User: The site on bacterial 6-carboxy-5,6,7,8-tetrahydropterin synthase is largely helical, with small side chains lying among aromatic rings and long charged ones. How can a nanobody fit closely against the nonpolar parts while accommodating the charges?

The target sequence: MYEVTIIKSFSAAHLLTEIGGKCEELHGHNFKVEVTVGADTLTEEGILIDFRLVKKWLKEILDEMDHQHLNDLPFFAGKNPSSENIAYHVYSAMQARAKTSGVAVIRVKVWESESAAVSYSDER

The starting nanobody: QVQLQESGGGLVQPGGSLRLSCAASGSIDSDTFFGWYRQAPGKQREQVATILFYGSTYYADSVKGRFTISRDNAKNTVYLQMNSLKPEDTAVYYCNADNVRGRFGEDDSWGQGTQVTVSS

Predicted complex (target, then binder):
């Protein structure tokens, strides 16, 4: 399988409810998002996919979250906009775009810091 | 299994509007996403719009700002509001359902299609 990885960052605020204790308050973060797409075959031109297209998709998705209060966004309605749920949202939105381009989303990683990341991948 | 039934196609003049509907039944969950695709004579089927369960959307550049996809999860119905229609929007429009956890192309479902014709 061939893979392409694209990395982009965004900045947003979130409030995580039902986390225990006194620290349920609005938090601003710079989130680094890494998306990996893949396929078993290349195009006739010998490439998996144009990196610019994958970058465009990721930019569109992250722009909806950038400089936002994530709790107010409809795709987080009824759930905490945790790094886990951010990763799942990005995965799902990328998969819906990739559907006609001959690639599948393999995994999405979301870092809240240089040392902590959450990853979401296909169950297969 | 998801079964899909489109309706709402027809003949419309340039600049007009149509609203397509897609009634879905069967195994629908929060990982199910829907899309509208179209195919003009002699062309490949192309993605028009996609909507996730929680409302995130994607649009092809050629329809952005003119078309709006929406879903009513209580009725399992997906809509495509098409405004400012142009002759190049003439095609058969297909509803599609797929699952974010499924294999690409193996588990998806398609409606039979509904014709949209934009002509004076």
């Amino acid at each position: 399988m061939y893979e392409v990885t694209i990395i982009k960052s965004f900045s947003a605020a979130h409030l995580l409810t039902e986390i225990g204790g006194k620290c349920e308050e609005l938090h601003g973060h710079n989130f680094k998002v890494e998306v990996t797409v893949g396929a078993d075959t290349l195009t006739e031109e010998g490439i998996l996919i144009d990196f610019r297209l994958v970058k465009k998709w990721l930019k569109e998705i992250l722009d909806e979250m950038d400089h936002q209060h994530l709790n107010d966004l409809p795709f987080f309605a009824g759930k905490n906009p945790s790094s886990e749920n951010i990763a799942y949202h990005v995965y799902s939105a990328m998969q819906a775009r990739a559907k006609t381009s001959g690639v599948a989303v393999i995994r999405v990683k979301v870092w809240e810091s240089e040392s902590a990341a959450v990853s979401y991948s296909d169950e297969r | 299994q998801v079964q899909l039934q489109e309706s709402g196609g027809g003949l419309v003049q340039p600049g007009g509007s149509l609203r397509l509907s897609c009634a879905a039944s069967g195994s629908i969950d929060s990982d199910t996403f829907f899309g509208w695709y179209r195919q003009a004579p002699g062309k490949q089927r192309e993605q028009v719009a996609t909507i996730l369960f929680y409302g995130s959307t994607y649009y092809a550049d050629s329809v952005k700002g003119r078309f709006t996809i929406s879903r009513d999860n209580a009725k399992n119905t997906v809509y495509l509001q098409m405004n400012s229609l142009k002759p190049e929007d003439t095609a058969v429009y297909y509803c599609n359902a797929d699952n974010v956890r499924g294999r690409f192309g193996e588990d998806d479902s398609w409606g039979q299609g509904t014709q949209v014709t934009v002509s004076s």

Advisor: Every structure and binding outcome here is predicted, not measured. Numbering runs sequentially along each chain, with no antibody scheme. All three CDRs meet the target helix carrying Tyr88, Ser92, Ala96 and Lys99, while the binder's framework forms salt bridges with target Lys56 and Glu60. Each candidate is compared with the parent, the best design so far.

User: What does Val100Leu do in CDR3?

Advisor: The valine rests against target Tyr88 and Ser92. With leucine, computed binding goes down. No reliable pose emerges, but the longer side chain may fit this spot poorly.

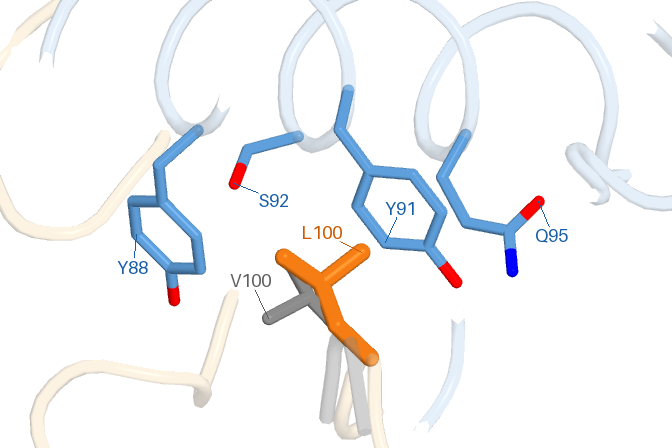
Val100Leu is overlaid on the parent's pose near target Tyr88 and Ser92, with the old side chain gray, the new one orange and target residues blue. These views use one predicted model apiece and draw its polar contacts as dashes; the text follows the consensus of the predictions, so the two can differ.

User: And Ser56His in CDR2?

Advisor: The serine grazes target Glu64, Phe75, His89 and Ala93. The modelled interaction gets weaker. This candidate cannot be placed with confidence, so crowding by the ring is only a guess.

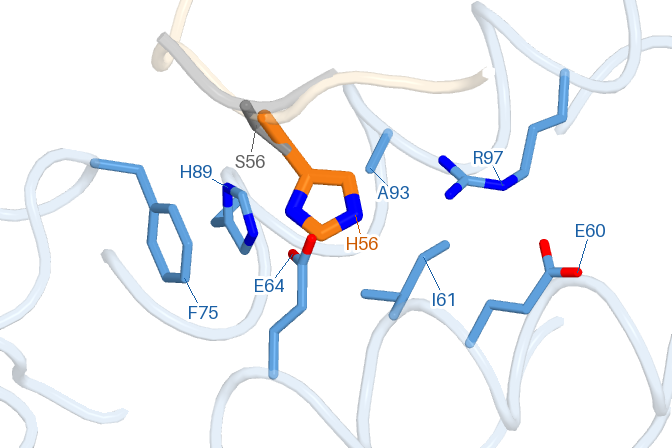
Ser56His is overlaid on the parent's pose near target Glu64, Phe75 and His89.

User: How about Val100Gln?

Advisor: This again replaces the valine lying on target Tyr88 and Ser92, and the candidate is expected to be a weaker binder. Its pose is uncertain. A flexible, polar amide is probably a poor replacement for compact hydrocarbon.

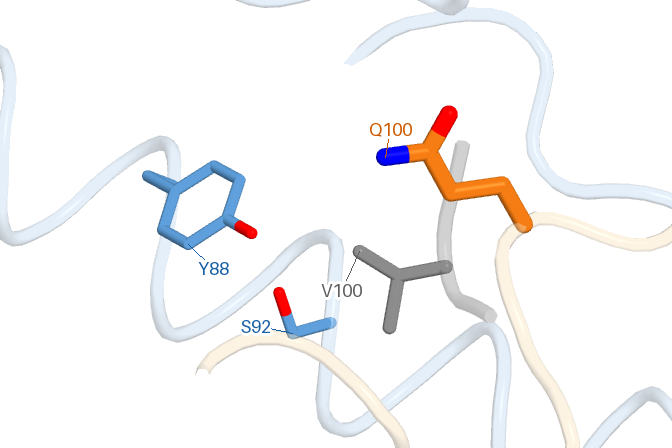
Val100Gln is overlaid on the parent's pose beside target Tyr88 and Ser92.

User: What happens with Asp98Gly in CDR3?

Advisor: The aspartate lies against target Lys99 and forms a salt bridge with it. Computed binding goes up sharply, and this becomes the parent. Glycine hardly reaches the lysine, but binder Asn96 now hydrogen-bonds to it, and the backbones of binder Val100 and Gly102 bond to target Gln95. Binder Tyr54 loses its packing against target Lys79. Removing the side chain probably lets CDR3 settle against the helix, outweighing the lost salt bridge.

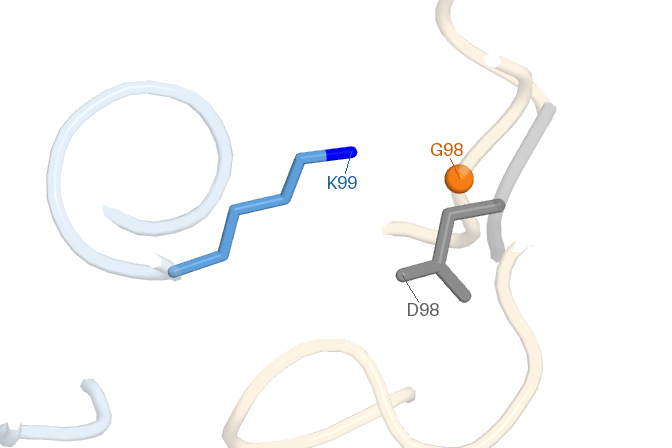
Asp98Gly is shown beside target Lys99.

User: What about Tyr54Leu/Thr57Ile in CDR2?

Advisor: The tyrosine only brushes target Pro74, Phe75 and Lys79, and the threonine skims target Glu64 and Arg97. The modelled interaction gets stronger, so both substitutions are kept. Leucine nestles against Phe75, while isoleucine stays as peripheral as threonine. The new nonpolar contact is a plausible cause, though the two effects cannot be separated.

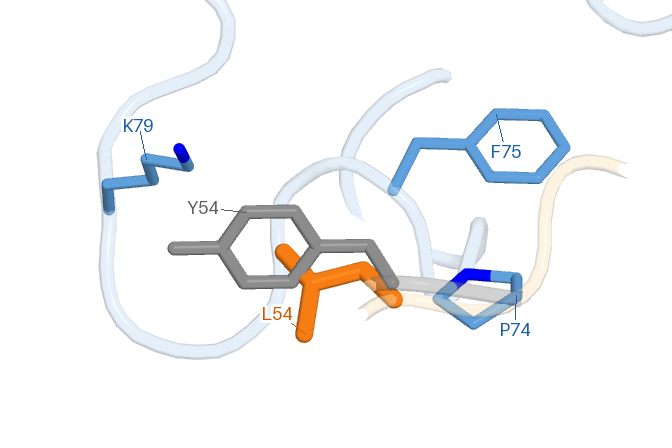
Tyr54Leu is shown with target Pro74, Phe75 and Lys79.

User: And Ser56Gly?

Advisor: In this parent, the serine hydrogen-bonds to target Glu64 and leans on target Phe75. Computed binding goes up, and the substitution is carried forward. Glycine retains only a glancing contact with Phe75, so contacts do not explain the gain. Extra room or backbone freedom may help CDR2.

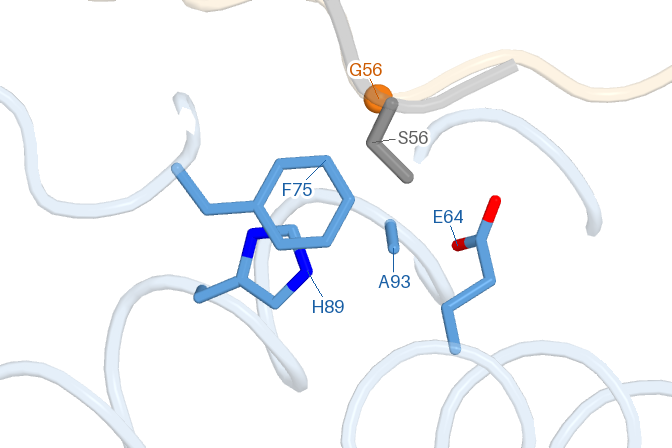
Ser56Gly is shown near target Glu64, Phe75 and His89.

User: What does Gly98Asp do now?

Advisor: The glycine scarcely meets target Lys99. With aspartate restored, the modelled interaction gets much weaker and no dependable pose remains. This supports the idea that the side chain obstructs CDR3 despite its complementary charge.

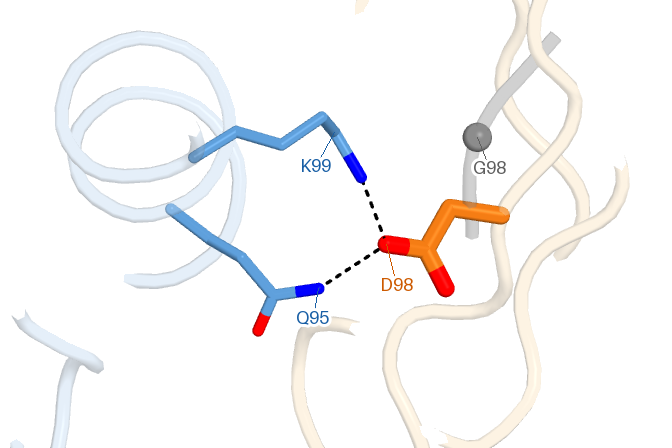
Gly98Asp is shown with target Gln95 and Lys99.

User: How does Val100Gln fare in this parent?

Advisor: The valine contacts target Tyr88 and Ser92, and its backbone bonds to target Gln95. Computed binding goes down steeply, leaving the pose unresolved. As with leucine, a longer side chain may keep the loop from seating.

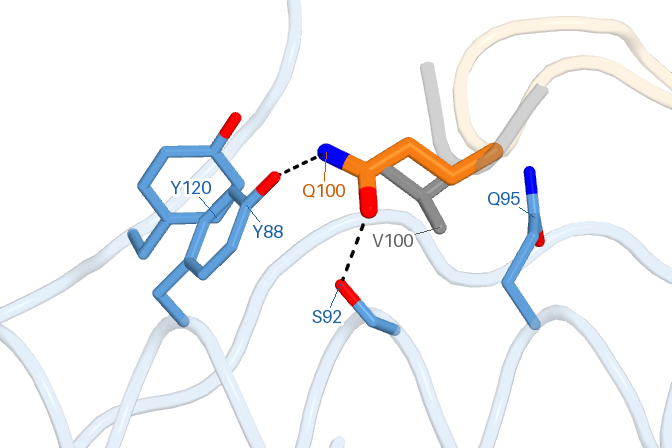
Val100Gln is shown with target Tyr88, Ser92 and Gln95.

User: What about Gly105Thr in CDR3?

Advisor: The glycine lightly touches target Lys99. This candidate is expected to be a weaker binder. Threonine presses against the lysine, but binder Asn96 loses its hydrogen bond there, and binder Phe104 loses its packing with target Ala39 and Ala104. The added contact seems to displace more useful ones.

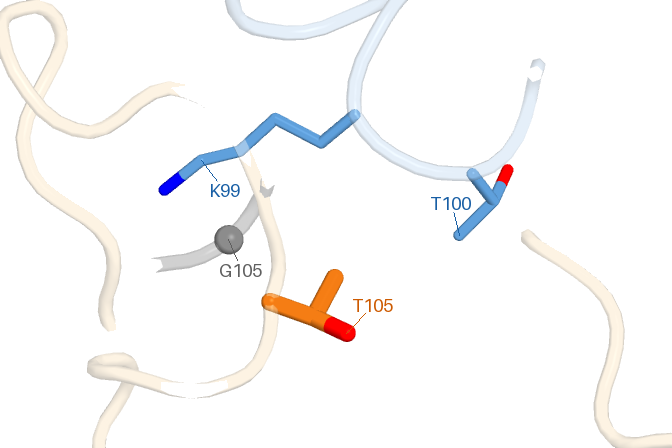
Gly105Thr is shown beside target Lys99 and Thr100.

User: And Arg101Asn in the same loop?

Advisor: The arginine hydrogen-bonds to target Tyr120. The modelled interaction gets far weaker. There is no trustworthy pose, but asparagine is probably too short to make that bond.

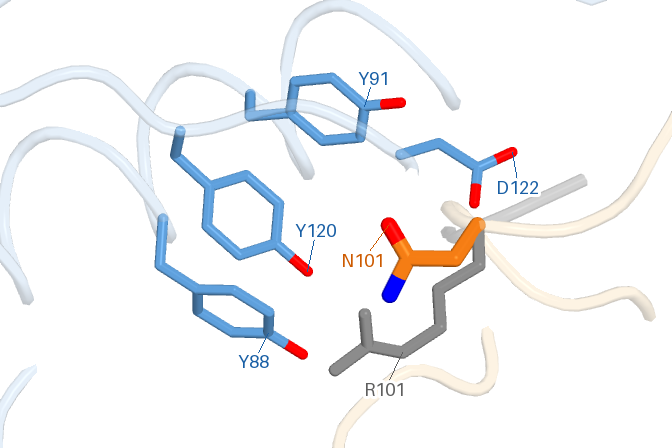
Arg101Asn is overlaid on the parent's pose near target Tyr120 and Asp122.

User: What does Leu54Val do?

Advisor: The leucine sits against target Phe75. Computed binding goes down a long way. Valine contacts target Pro74 instead, and the bond between binder Asn96 and target Lys99 disappears. The shorter branch apparently cannot reach the ring, and the effect may spread across the interface.

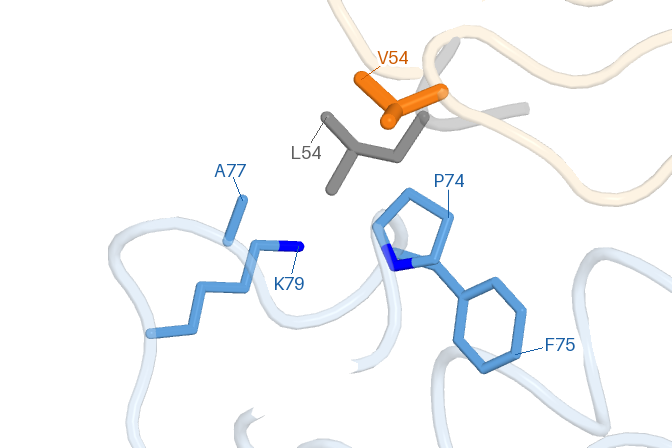
Leu54Val is shown with target Pro74 and Phe75.

User: How about Phe33Tyr/Gly102Tyr?

Advisor: In CDR1, Phe33 covers target Ala96 and Lys99, while in CDR3 the Gly102 backbone bonds to target Gln95. A much weaker binder is expected. Both tyrosines preserve those contacts, but binder Arg101 loses its bond to target Tyr120. Added bulk may shift CDR3, though neither substitution can be blamed individually.

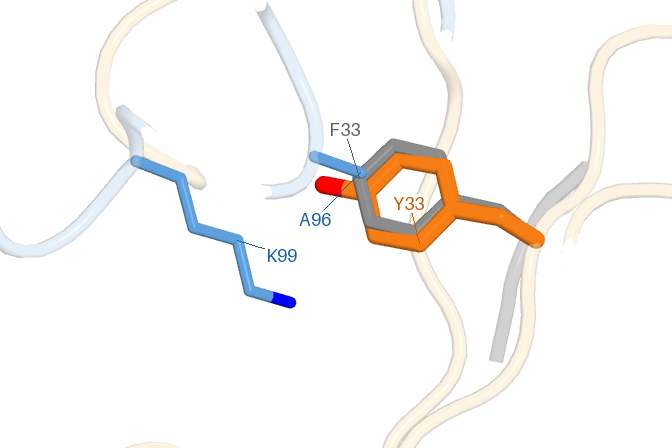
Phe33Tyr is shown beside target Ala96 and Lys99.

User: And Gly56Arg?

Advisor: The glycine just grazes target Phe75. With arginine, the modelled interaction gets much weaker, and no pose is convincing. Since histidine also does worse than serine, and glycine does better, small size seems to matter more than a possible charge pair with target Glu64.

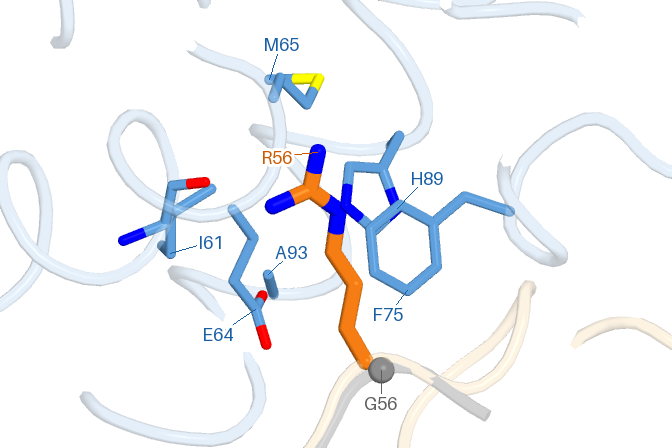
Gly56Arg is overlaid on the parent's pose near target Glu64, Phe75 and His89.

User: What happens with Asp108Gly in CDR3?

Advisor: This aspartate lies against target Lys99 in a salt bridge. Computed binding goes down. Glycine makes little contact, although the backbone of binder Asp107 now bonds to the lysine. Binder Phe104 trades target Gly102 and Val103 for Met1 and Gly38, and binder Arg103 comes off target Ala104. The salt bridge probably helps hold the loop in position.

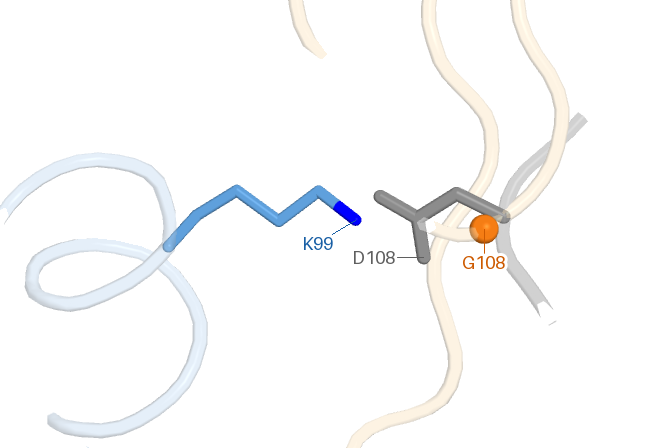
Asp108Gly is shown beside target Lys99.

User: What about Phe104Val?

Advisor: This CDR3 ring spans target Ala39, Gly102, Val103 and Ala104. The modelled interaction gets weaker. Valine reaches only the latter two, and binder Asn96 loses its bond to target Lys99. A patch of such small residues likely needs a broad side chain to cover it.

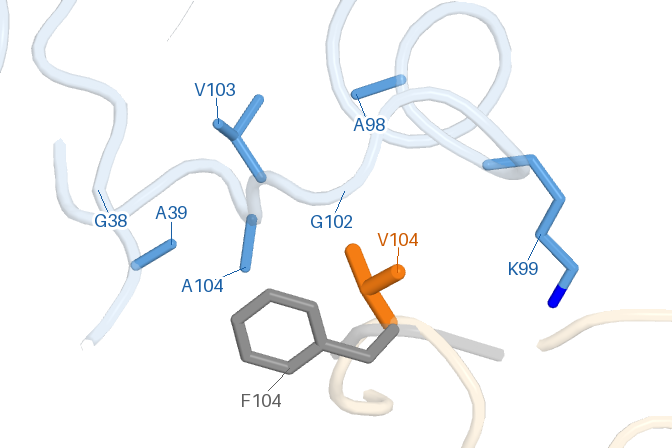
Phe104Val is shown with target Ala39, Gly102, Val103 and Ala104.

User: And Phe33Tyr/Leu54Tyr?

Advisor: The phenylalanine rests on target Ala96 and Lys99, and the leucine on target Phe75. Computed binding goes down. The tyrosines keep the same partners, so contacts neither explain the loss nor show which substitution causes it.

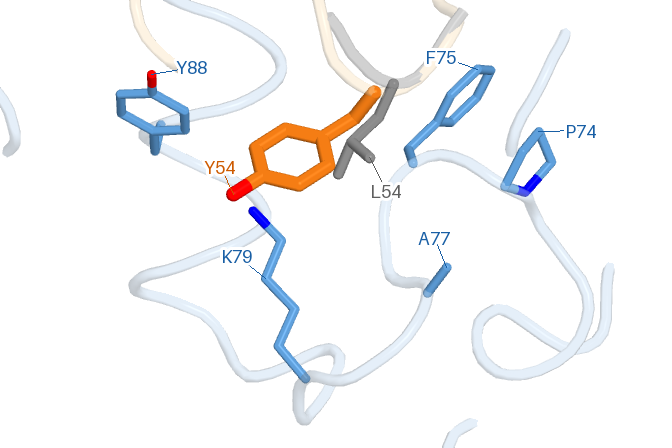
Leu54Tyr is shown near target Pro74, Phe75 and Lys79.

User: What does Leu54Tyr/Gly98Asp do?

Advisor: The leucine contacts target Phe75, and the glycine skims target Lys99. This candidate is expected to be a far weaker binder, and it cannot be placed reliably. Gly98Asp alone causes a large drop and could account for this one, leaving the tyrosine's share unknown.

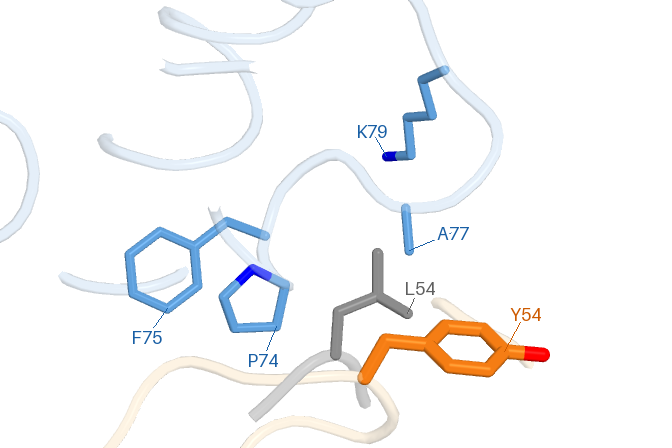
Leu54Tyr is overlaid on the parent's pose near target Pro74, Phe75 and Lys79.

User: How about Leu52Val in CDR2?

Advisor: The leucine lies across target Ser92 and Ala93. Computed binding goes down sharply. Valine keeps only Ser92, although the backbone of binder Ile57 gains a bond to target Arg97 and binder Val100 meets target Tyr91. Leucine's length probably fills the space above the two small helix residues, and the new contacts do not appear to compensate.

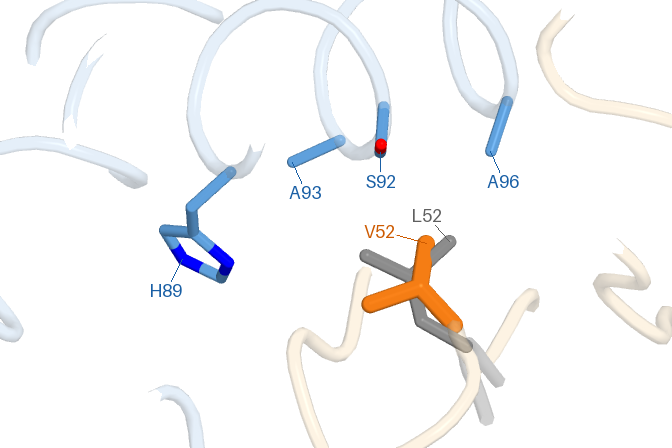
Leu52Val is shown with target Ser92, Ala93 and Ala96.

User: Which design comes out best, and what does this target want?

Advisor: The best carries Tyr54Leu/Ser56Gly/Thr57Ile/Asp98Gly and is expected to be a much stronger binder than the starting nanobody, with a confidently modelled interface.

Its sequence: QVQLQESGGGLVQPGGSLRLSCAASGSIDSDTFFGWYRQAPGKQREQVATILFLGGIYYADSVKGRFTISRDNAKNTVYLQMNSLKPEDTAVYYCNAGNVRGRFGEDDSWGQGTQVTVSS

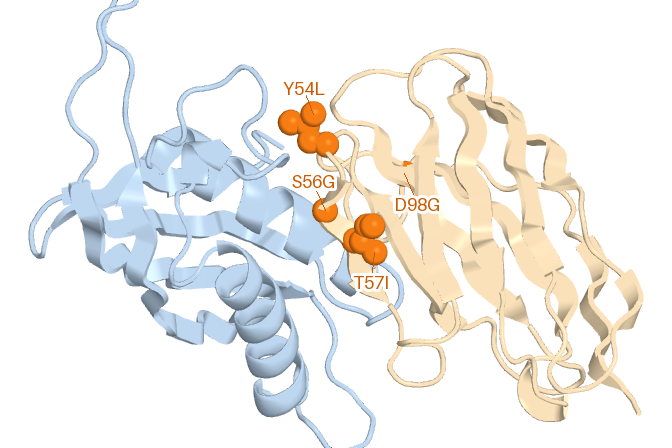
The whole final complex shows the target in pale blue and the binder in pale orange, with side chains that differ from the start as orange spheres.

The predictions favor nonpolar binder side chains matched in size to each patch: Leu52 over target Ser92 and Ala93, Leu54 against target Phe75, compact Val100 on target Tyr88 and Ser92, and broad Phe104 across the patch around target Val103. They also favor particular polar links, with the long binder Arg101 reaching target Tyr120, the CDR3 backbone bonding to target Gln95, and binder Asn96 and Asp108 holding target Lys99.

Glycine is preferred at binder positions 56, 98 and 105, probably because the loops need room to settle. The predictions argue against adding bulk there, lengthening binder Val100, or shortening binder Leu52, Leu54, Arg101 or Phe104. They also suggest judging each salt bridge by its effect on the whole loop: facing the same target lysine, aspartate raises computed binding at binder position 108 and lowers it at 98.